Interviewer: What surface does this minibinder cover on its target, a DinB family protein?

Target: MPIALYHIFNDMIAQAISEYEETTQQLLRLLSKFTLAQFNQVPFEGSWTAGQLAEHVLKSQSSIGELFGGGARPANRKPDEKREEIKSVFLDFTIKMQSPEFVVPSDGAKDKDTLLQQLEATRGKVTQAAAAYDYTYECIGFELPGSGPYTRIEWLYFIIYHTQRHVHQLRNIYHKLCLV

Starting binder: MARKLKPGVDPEEYRRDKRNANIAASAYDGYKKHFPSDSPAARKLQRAVTKILEEFERKHYEQ

Folding the sequences together gives this model.
């Protein structure tokens, strides 16, 4: 890899890790403002609770985080080629979200302290993976239907933008339940 | 959750299949926004993710 391209990709990866850290800290700070009762309160008909949302984000980040340490191959394309497609998928906040009928979080009350600890641990593992693996490589462990394979950096952008969308959703839940 | 794992489930296969199911669910959250909920493309994506999730449940849990 030419030295100039190496520096460009290293800067991109470092910036993406910084954005991931900030996004996940925003999620954690906002979740921490809920009491346990509010964490498990349905804010309005058809909505997830804050606890269900936290569990969903945890499953997303931890499951995608496993791909970082898995099998990968050199990409035959620009490593961040699909970034804008991924961003557009998650960050159009003008479209109202409806709870998907078949994407159902687990039932029952969620343990707030445990979920926050698990989210923090996952954040640490994702950050550490950036130092251990080449993020320009294409992951071979899983491919989304219709999207084709993503590189490690593209999967990192996926969890960044997916988490940012859910931070937006959580702010709405917080405003509904926790403000006078 | 009251779900019961089938006897003899391979732990590594379960872990991998659960990981993939979780990722599919996350992707579905995003894909809805590119298609109206009633569009043929949105329904095709919903069926694909539903199939992944249903096959995961059928494969690993007692009915």
């Amino acid at each position: 890899m030419p030295i100039a391209l190496y520096h460009i990709f290293n800067d991109m990866i470092a910036q993406a890790i910084s954005e991931y850290e900030e996004t996940t800290q925003q999620l954690l700070r906002l979740l921490s403002k809920f009491t346990l009762a509010q964490f498990n309160q349905v804010p309005f008909e058809g909505s997830w609770t804050a606890g269900q949302l936290a569990e969903h984000v945890l499953k997303s980040q931890s499951s995608i985080g496993e791909l970082f340490g898995g099998g990968a191959r050199p990409a035959n394309r620009k490593p961040d080629e699909k970034r804008e497609e991924i961003k557009s998928v998650f960050l159009d906040f003008t479209i109202k979200m409806q709870s998907p009928e078949f994407v159902v979080p687990s039932d029952g009350a969620k343990d707030k302290d445990t979920l926050l600890q698990q989210l923090e641990a996952t954040r640490g593992k994702v950050t550490q993976a950036a130092a251990a693996y080449d993020y320009t490589y294409e992951c071979i462990g899983f491919e989304l239907p219709g999207s084709g394979p993503y590189t490690r950096i593209e999967w990192l952008y996926f969890i960044i933008y997916h988490t940012q969308r859910h931070v937006h959703q959580l702010r709405n839940i917080y405003h509904k339940l926790c403000l006078v | 959750m009251a779900r019961k794992l089938k006897p003899g489930v391979d732990p590594e296969e379960y872990r991998r299949d659960k990981r993939n199911a979780n990722i599919a669910a996350s992707a579905y959250d995003g894909y809805k926004k590119h298609f109206p909920s009633d569009s043929p493309a949105a329904r095709k994506l919903q069926r694909a993710v539903t199939k992944i999730l249903e096959e995961f449940e059928r494969k690993h849990y007692e009915q």

Designer: A patch of helices and neighboring loops, partly hydrophobic and partly polar. All structures and effects on binding here are computed, not measured. Edited residues are the binder's, and the partners they touch are the target's.

Interviewer: The starting design is our reference until something scores above it. The first trial pairs Ile23Met with Asp29Gln. Ile23, in the first helix, nestles among Ser63, Ile64, Leu67, Phe142 and Trp155; loop residue Asp29 hydrogen-bonds to His56.

Designer: A large predicted loss, with no reliable placement of the binder. Flexible methionine may fit that pocket poorly, but either edit could be responsible.

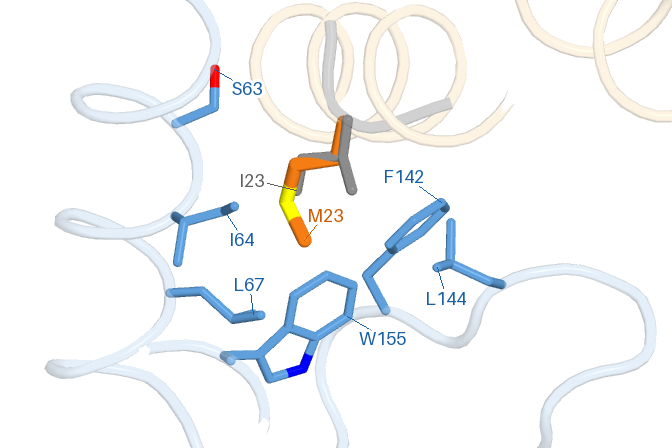
Ile23Met near Leu67, Phe142 and Trp155, with the old side chain gray, the new orange and target residues blue. Each close-up shows one of several predicted models, with close polar atoms joined by dashes; some don't hold up in repeat predictions, and the text doesn't count them.

Interviewer: What about Asp29Gln with Gly30Ile, where glycine grazes Val89 and Phe90?

Designer: Predicted binding is essentially unchanged. Ile30 meets Val89, Phe90 and Phe158, while Gln29 trades the His56 bond for Met97 contact. Added packing may offset lost hydrogen bonding.

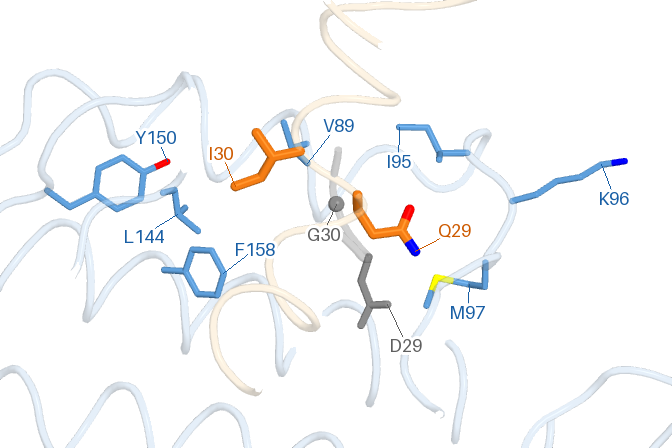
Asp29Gln and Gly30Ile near target Val89, Met97 and Phe158.

Interviewer: Ala25Pro and Tyr28Phe? Ala25 touches Val103; Tyr28 lies against Pro100 and Phe102.

Designer: It scores level with the reference. Both keep their partners, suggesting the tyrosine hydroxyl is dispensable here.

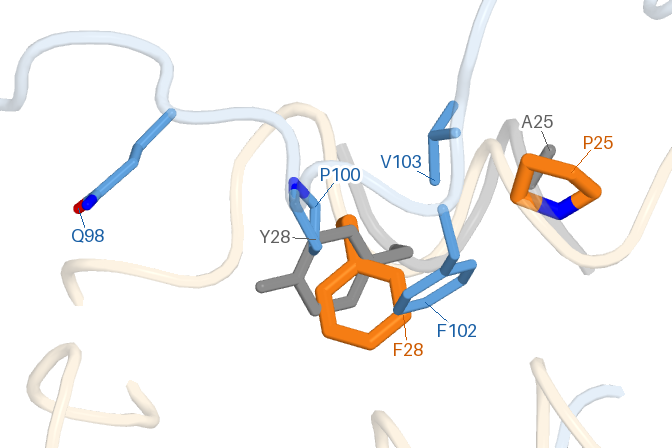
Tyr28Phe and Ala25Pro near target Pro100, Phe102 and Val103.

Interviewer: Ile23Met returns to the pocket, alongside Gln46Arg at a second-helix position with no steady partner.

Designer: The modelled interface deteriorates, although Met23 keeps the pocket contacts and Arg46 gains Phe102 and a Glu101 salt bridge. Binder Ser26 loses His162, so methionine may subtly disturb the helix's seating.

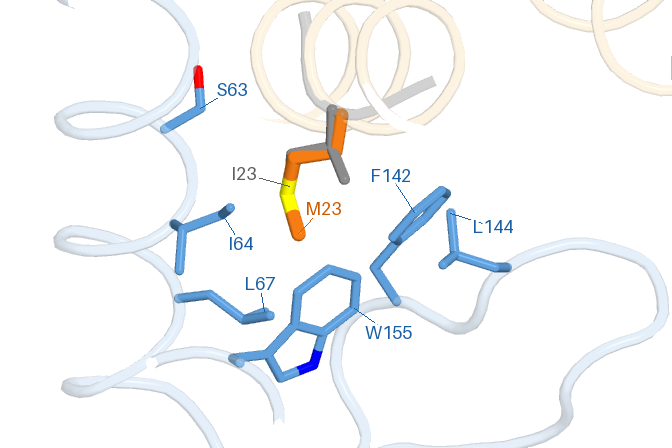
Ile23Met among target Ile64, Leu67 and Trp155.

Interviewer: Asn22Tyr and Ser26His? Asn22 touches Lys59 and hydrogen-bonds to Ser63; Ser26 bonds to Ser60 beside Phe158 and His162.

Designer: Predicted binding is reduced, and the pose is uncertain. Rings may crowd sites suited to small polar groups.

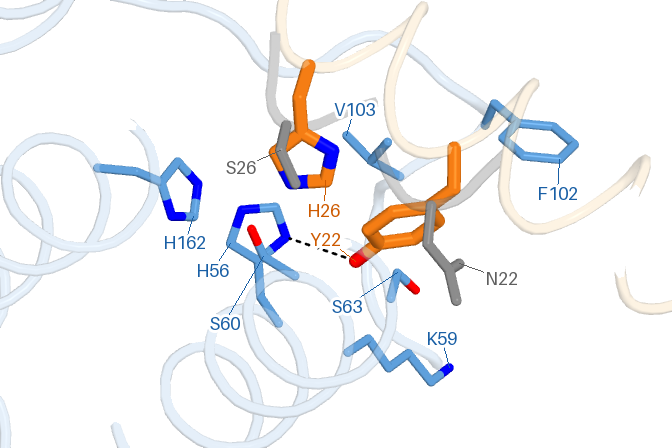
Ser26His and Asn22Tyr near target Lys59, Ser60 and Ser63.

Interviewer: Asn22Ile removes that Ser63 bond, while Ala27Pro replaces an alanine touching Leu144 and Phe158.

Designer: It scores far below the reference, without a dependable pose. Proline may distort the helix, and the missing bond could contribute.

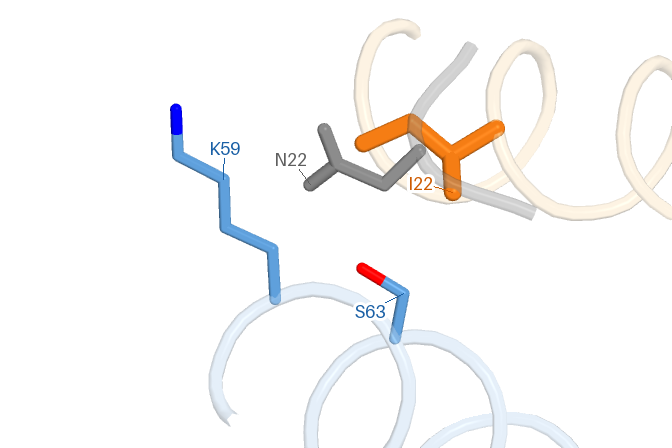
Asn22Ile laid onto the earlier pose, beside target Lys59 and Ser63.

Interviewer: Ser26Tyr at the Ser60 contact, plus Thr50Ile, where the second helix meets Phe102?

Designer: A predicted loss. Tyr26 touches His56, Lys59, Ser60, Val103 and Phe158 without serine's hydrogen bond, and Ile50 disengages. Binder Arg19 and Asn22 also lose hydrogen bonds, consistent with crowding.

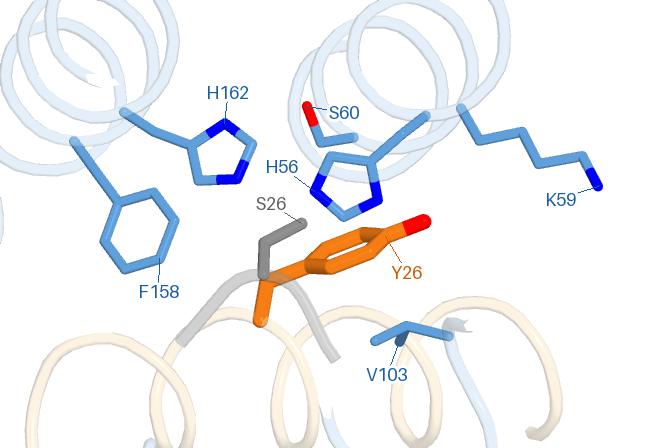
Ser26Tyr near target His56, Ser60 and Phe158.

Interviewer: Asn22Asp, facing Lys59 and Ser63, with Ala25Val, facing Val103?

Designer: Little changes by the score. The binder shifts, Val25 retains Val103, and Asp22 only brushes its partners, so the Ser63 bond seems nonessential.

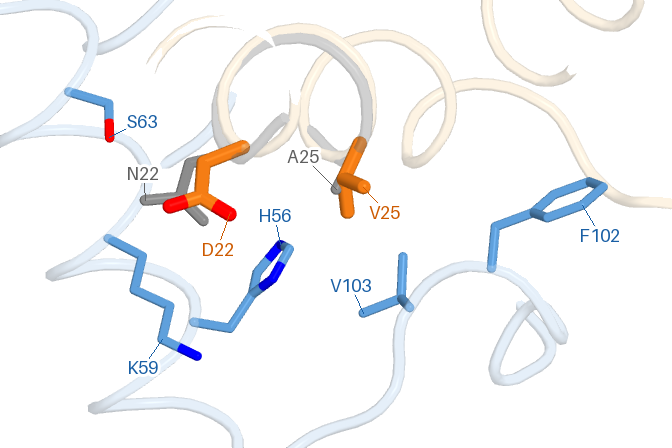
Asn22Asp and Ala25Val near target Lys59, Ser63 and Val103.

Interviewer: Ile23Pro in the pocket, with Lys33Phe? Loop residue Lys33 touches Ile95, near the likewise positive Arg165.

Designer: The modelled interface deteriorates sharply, and no clear pose emerges. Proline probably compromises both helix and pocket, outweighing any relief of repulsion.

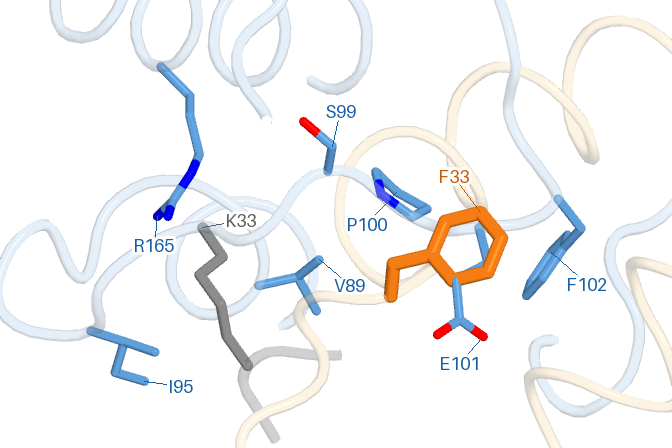
Lys33Phe laid onto the earlier pose, near target Ile95 and Arg165.

Interviewer: Ile23Ser in the same pocket, with Gln46Asn at the unengaged position?

Designer: Predicted binding is greatly reduced, leaving the placement unresolved. Serine is probably too small and polar for those hydrophobic walls.

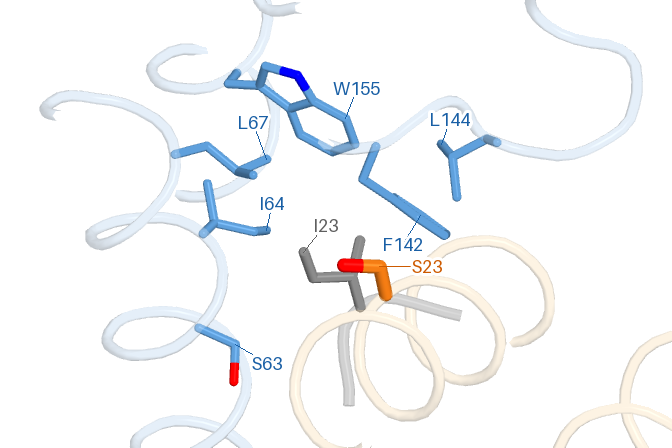
Ile23Ser laid onto the earlier pose, near target Leu67 and Trp155.

Interviewer: Ile23Glu there, plus Tyr31Arg, replacing a loop tyrosine hydrogen-bonded to Ser147?

Designer: Far inferior by the score, with no trustworthy contacts. Burying glutamate's charge is a likely cost, though arginine's part is unknown.

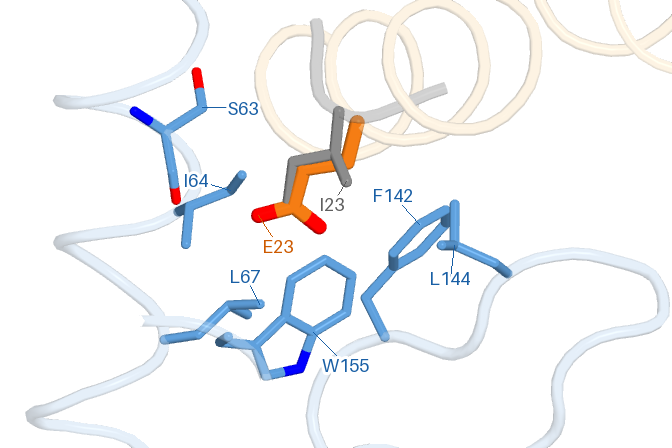
Ile23Glu laid onto the earlier pose, near target Ile64 and Phe142.

Interviewer: Arg19Gln, with Ser26Trp at the Ser60 contact? Arg19 lies along Ser63, Glu66 and Leu67 and bonds to Gly141's backbone.

Designer: A large predicted loss, and the pose is unsettled. Tryptophan, like the other rings at 26, may be too bulky, though none appears alone.

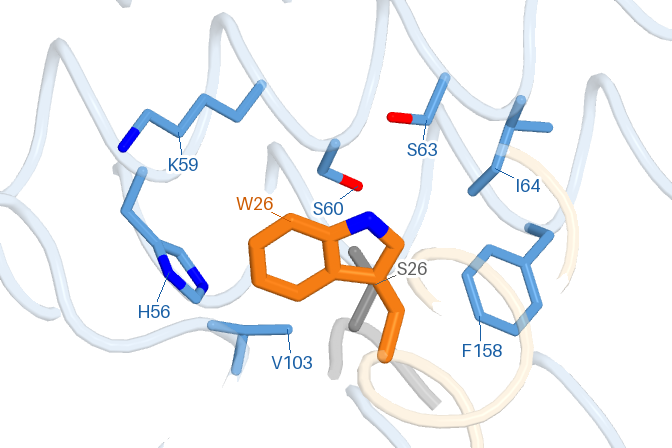
Ser26Trp near target His56, Ser60 and Phe158.

Interviewer: Ile23Phe in the pocket, and Leu53Glu, where second-helix leucine rests against Phe102?

Designer: It scores far below the reference and cannot be placed confidently. Phenylalanine may be the wrong shape, while glutamate suits an aromatic partner poorly.

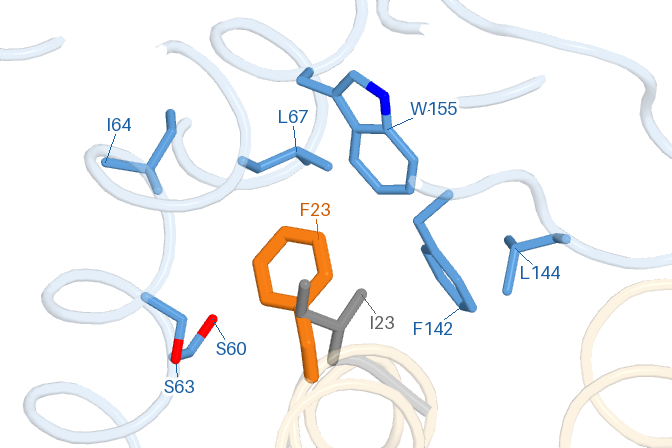
Ile23Phe among target Leu67, Phe142 and Trp155.

Interviewer: Arg19Ile and Asp29Glu, changing the residues bonded to Gly141 and His56?

Designer: Predicted binding stays about the same. The longer Glu29 hydrogen-bonds to His56, His162 and His166, while Ile19 loses Leu67 and Gly141. These effects may cancel.

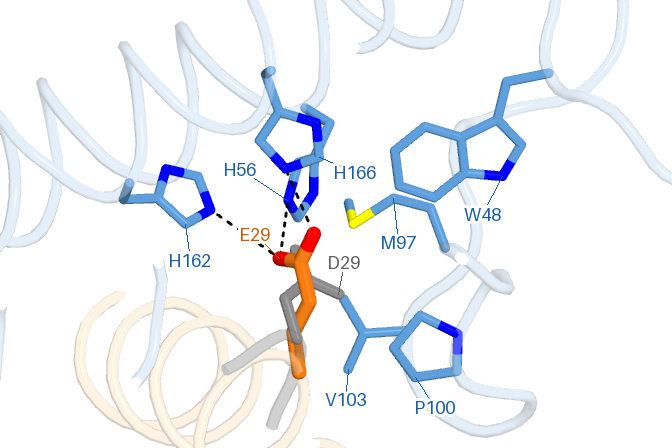
Asp29Glu near target His56, His162 and His166.

Interviewer: Ala27Val and Lys32Leu? Ala27 contacts Leu144 and Phe158; loop residue Lys32 skims Gln98.

Designer: The modelled interface improves, and this becomes the reference. The binder shifts: Val27 meets Met97, and Leu32's backbone hydrogen-bonds to Gly46's backbone and to Gln98. The hydrophobic replacements may favor a new loop seating, but neither earns the credit alone.

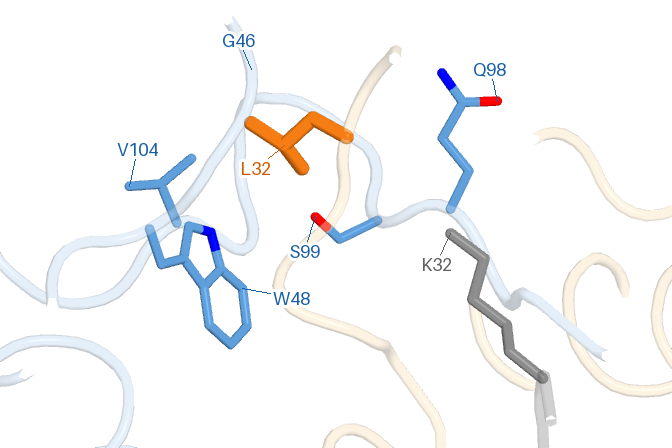
Lys32Leu near target Gly46 and Gln98, with the old binder laid onto the new pose.

Interviewer: From there, Arg19Tyr and Leu32Gln? Arg19 bonds to Gly141, and Leu32 to Gly46 and Gln98.

Designer: A large predicted loss. The pose moves and those bonds vanish; Tyr19 touches Ser63 and Glu66, and Gln32 touches Pro100. Leucine may help position its backbone, though losing arginine could matter as much.

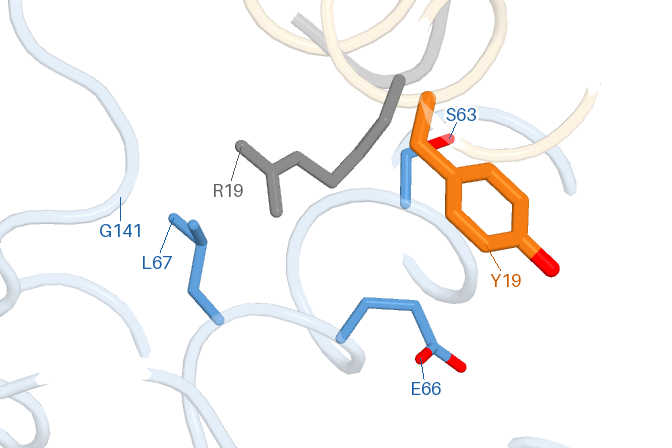
Arg19Tyr near target Ser63, Glu66, Leu67 and Gly141.

Interviewer: His34Asp and Ser39Ile, both in the loop? His34 now lacks a steady partner, and Ser39 scarcely reaches Ile95.

Designer: A predicted gain, so both are kept. Ile39 rests against Ile95, Asp34 brushes Gln98, and binder Tyr31 gains Ser47. Hydrophobic contact between the isoleucines is a plausible reason, but aspartate may contribute.

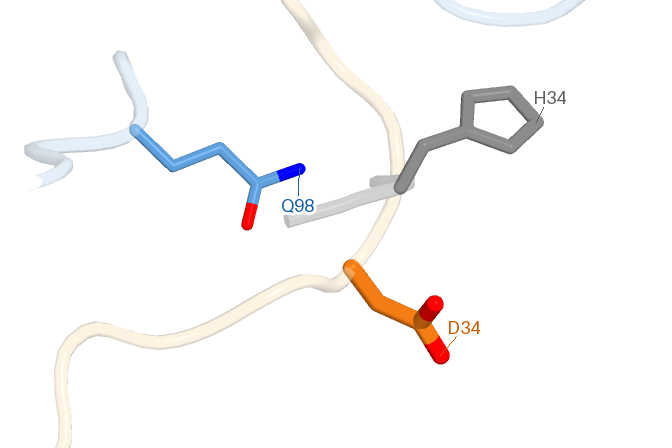
His34Asp near target Gln98, with the old binder laid onto the new pose.

Interviewer: Which design is best overall?

Designer: The one carrying Ala27Val, Lys32Leu, His34Asp and Ser39Ile. It scores far above the start, with a confidently predicted interface.

Final binder: MARKLKPGVDPEEYRRDKRNANIAASVYDGYLKDFPSDIPAARKLQRAVTKILEEFERKHYEQ

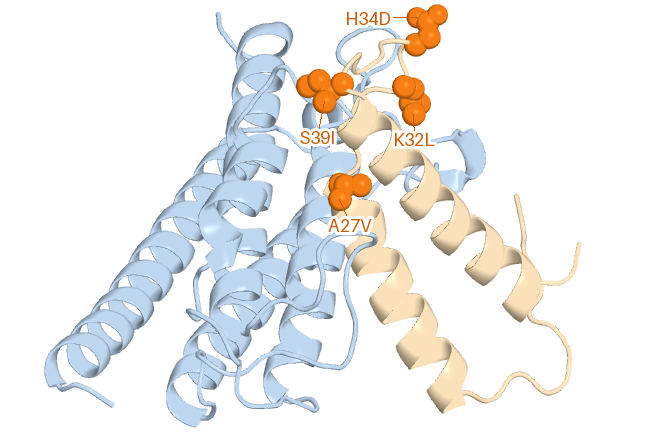
The final complex, target pale blue and binder pale orange, with side chains changed from the start as orange spheres.

Interviewer: What does this target want from a binder?

Designer: The predictions favor a first helix anchored by Ile23 among the target's Ile64, Leu67, Phe142 and Trp155. Around it, they favor small, polar Ser26 bonding to Ser60, and retain Arg19 reaching Gly141's backbone.

Further along, they favor hydrophobic side chains: Val27 against Met97, Leu32 against Val104 and Ile39 against Ile95. In that pose the binder's loop makes backbone hydrogen bonds with Gly46, Trp48 and Met97, its Asp29 forms a salt bridge with Arg165, and its second helix covers Phe102 and Pro145.

They argue against replacing Ile23, putting rings at 26, or surrendering Arg19 and Leu32 together, whereas binder positions 25 and 29 appear more forgiving in the starting design. Because every trial pairs edits, these single-position preferences remain inferences.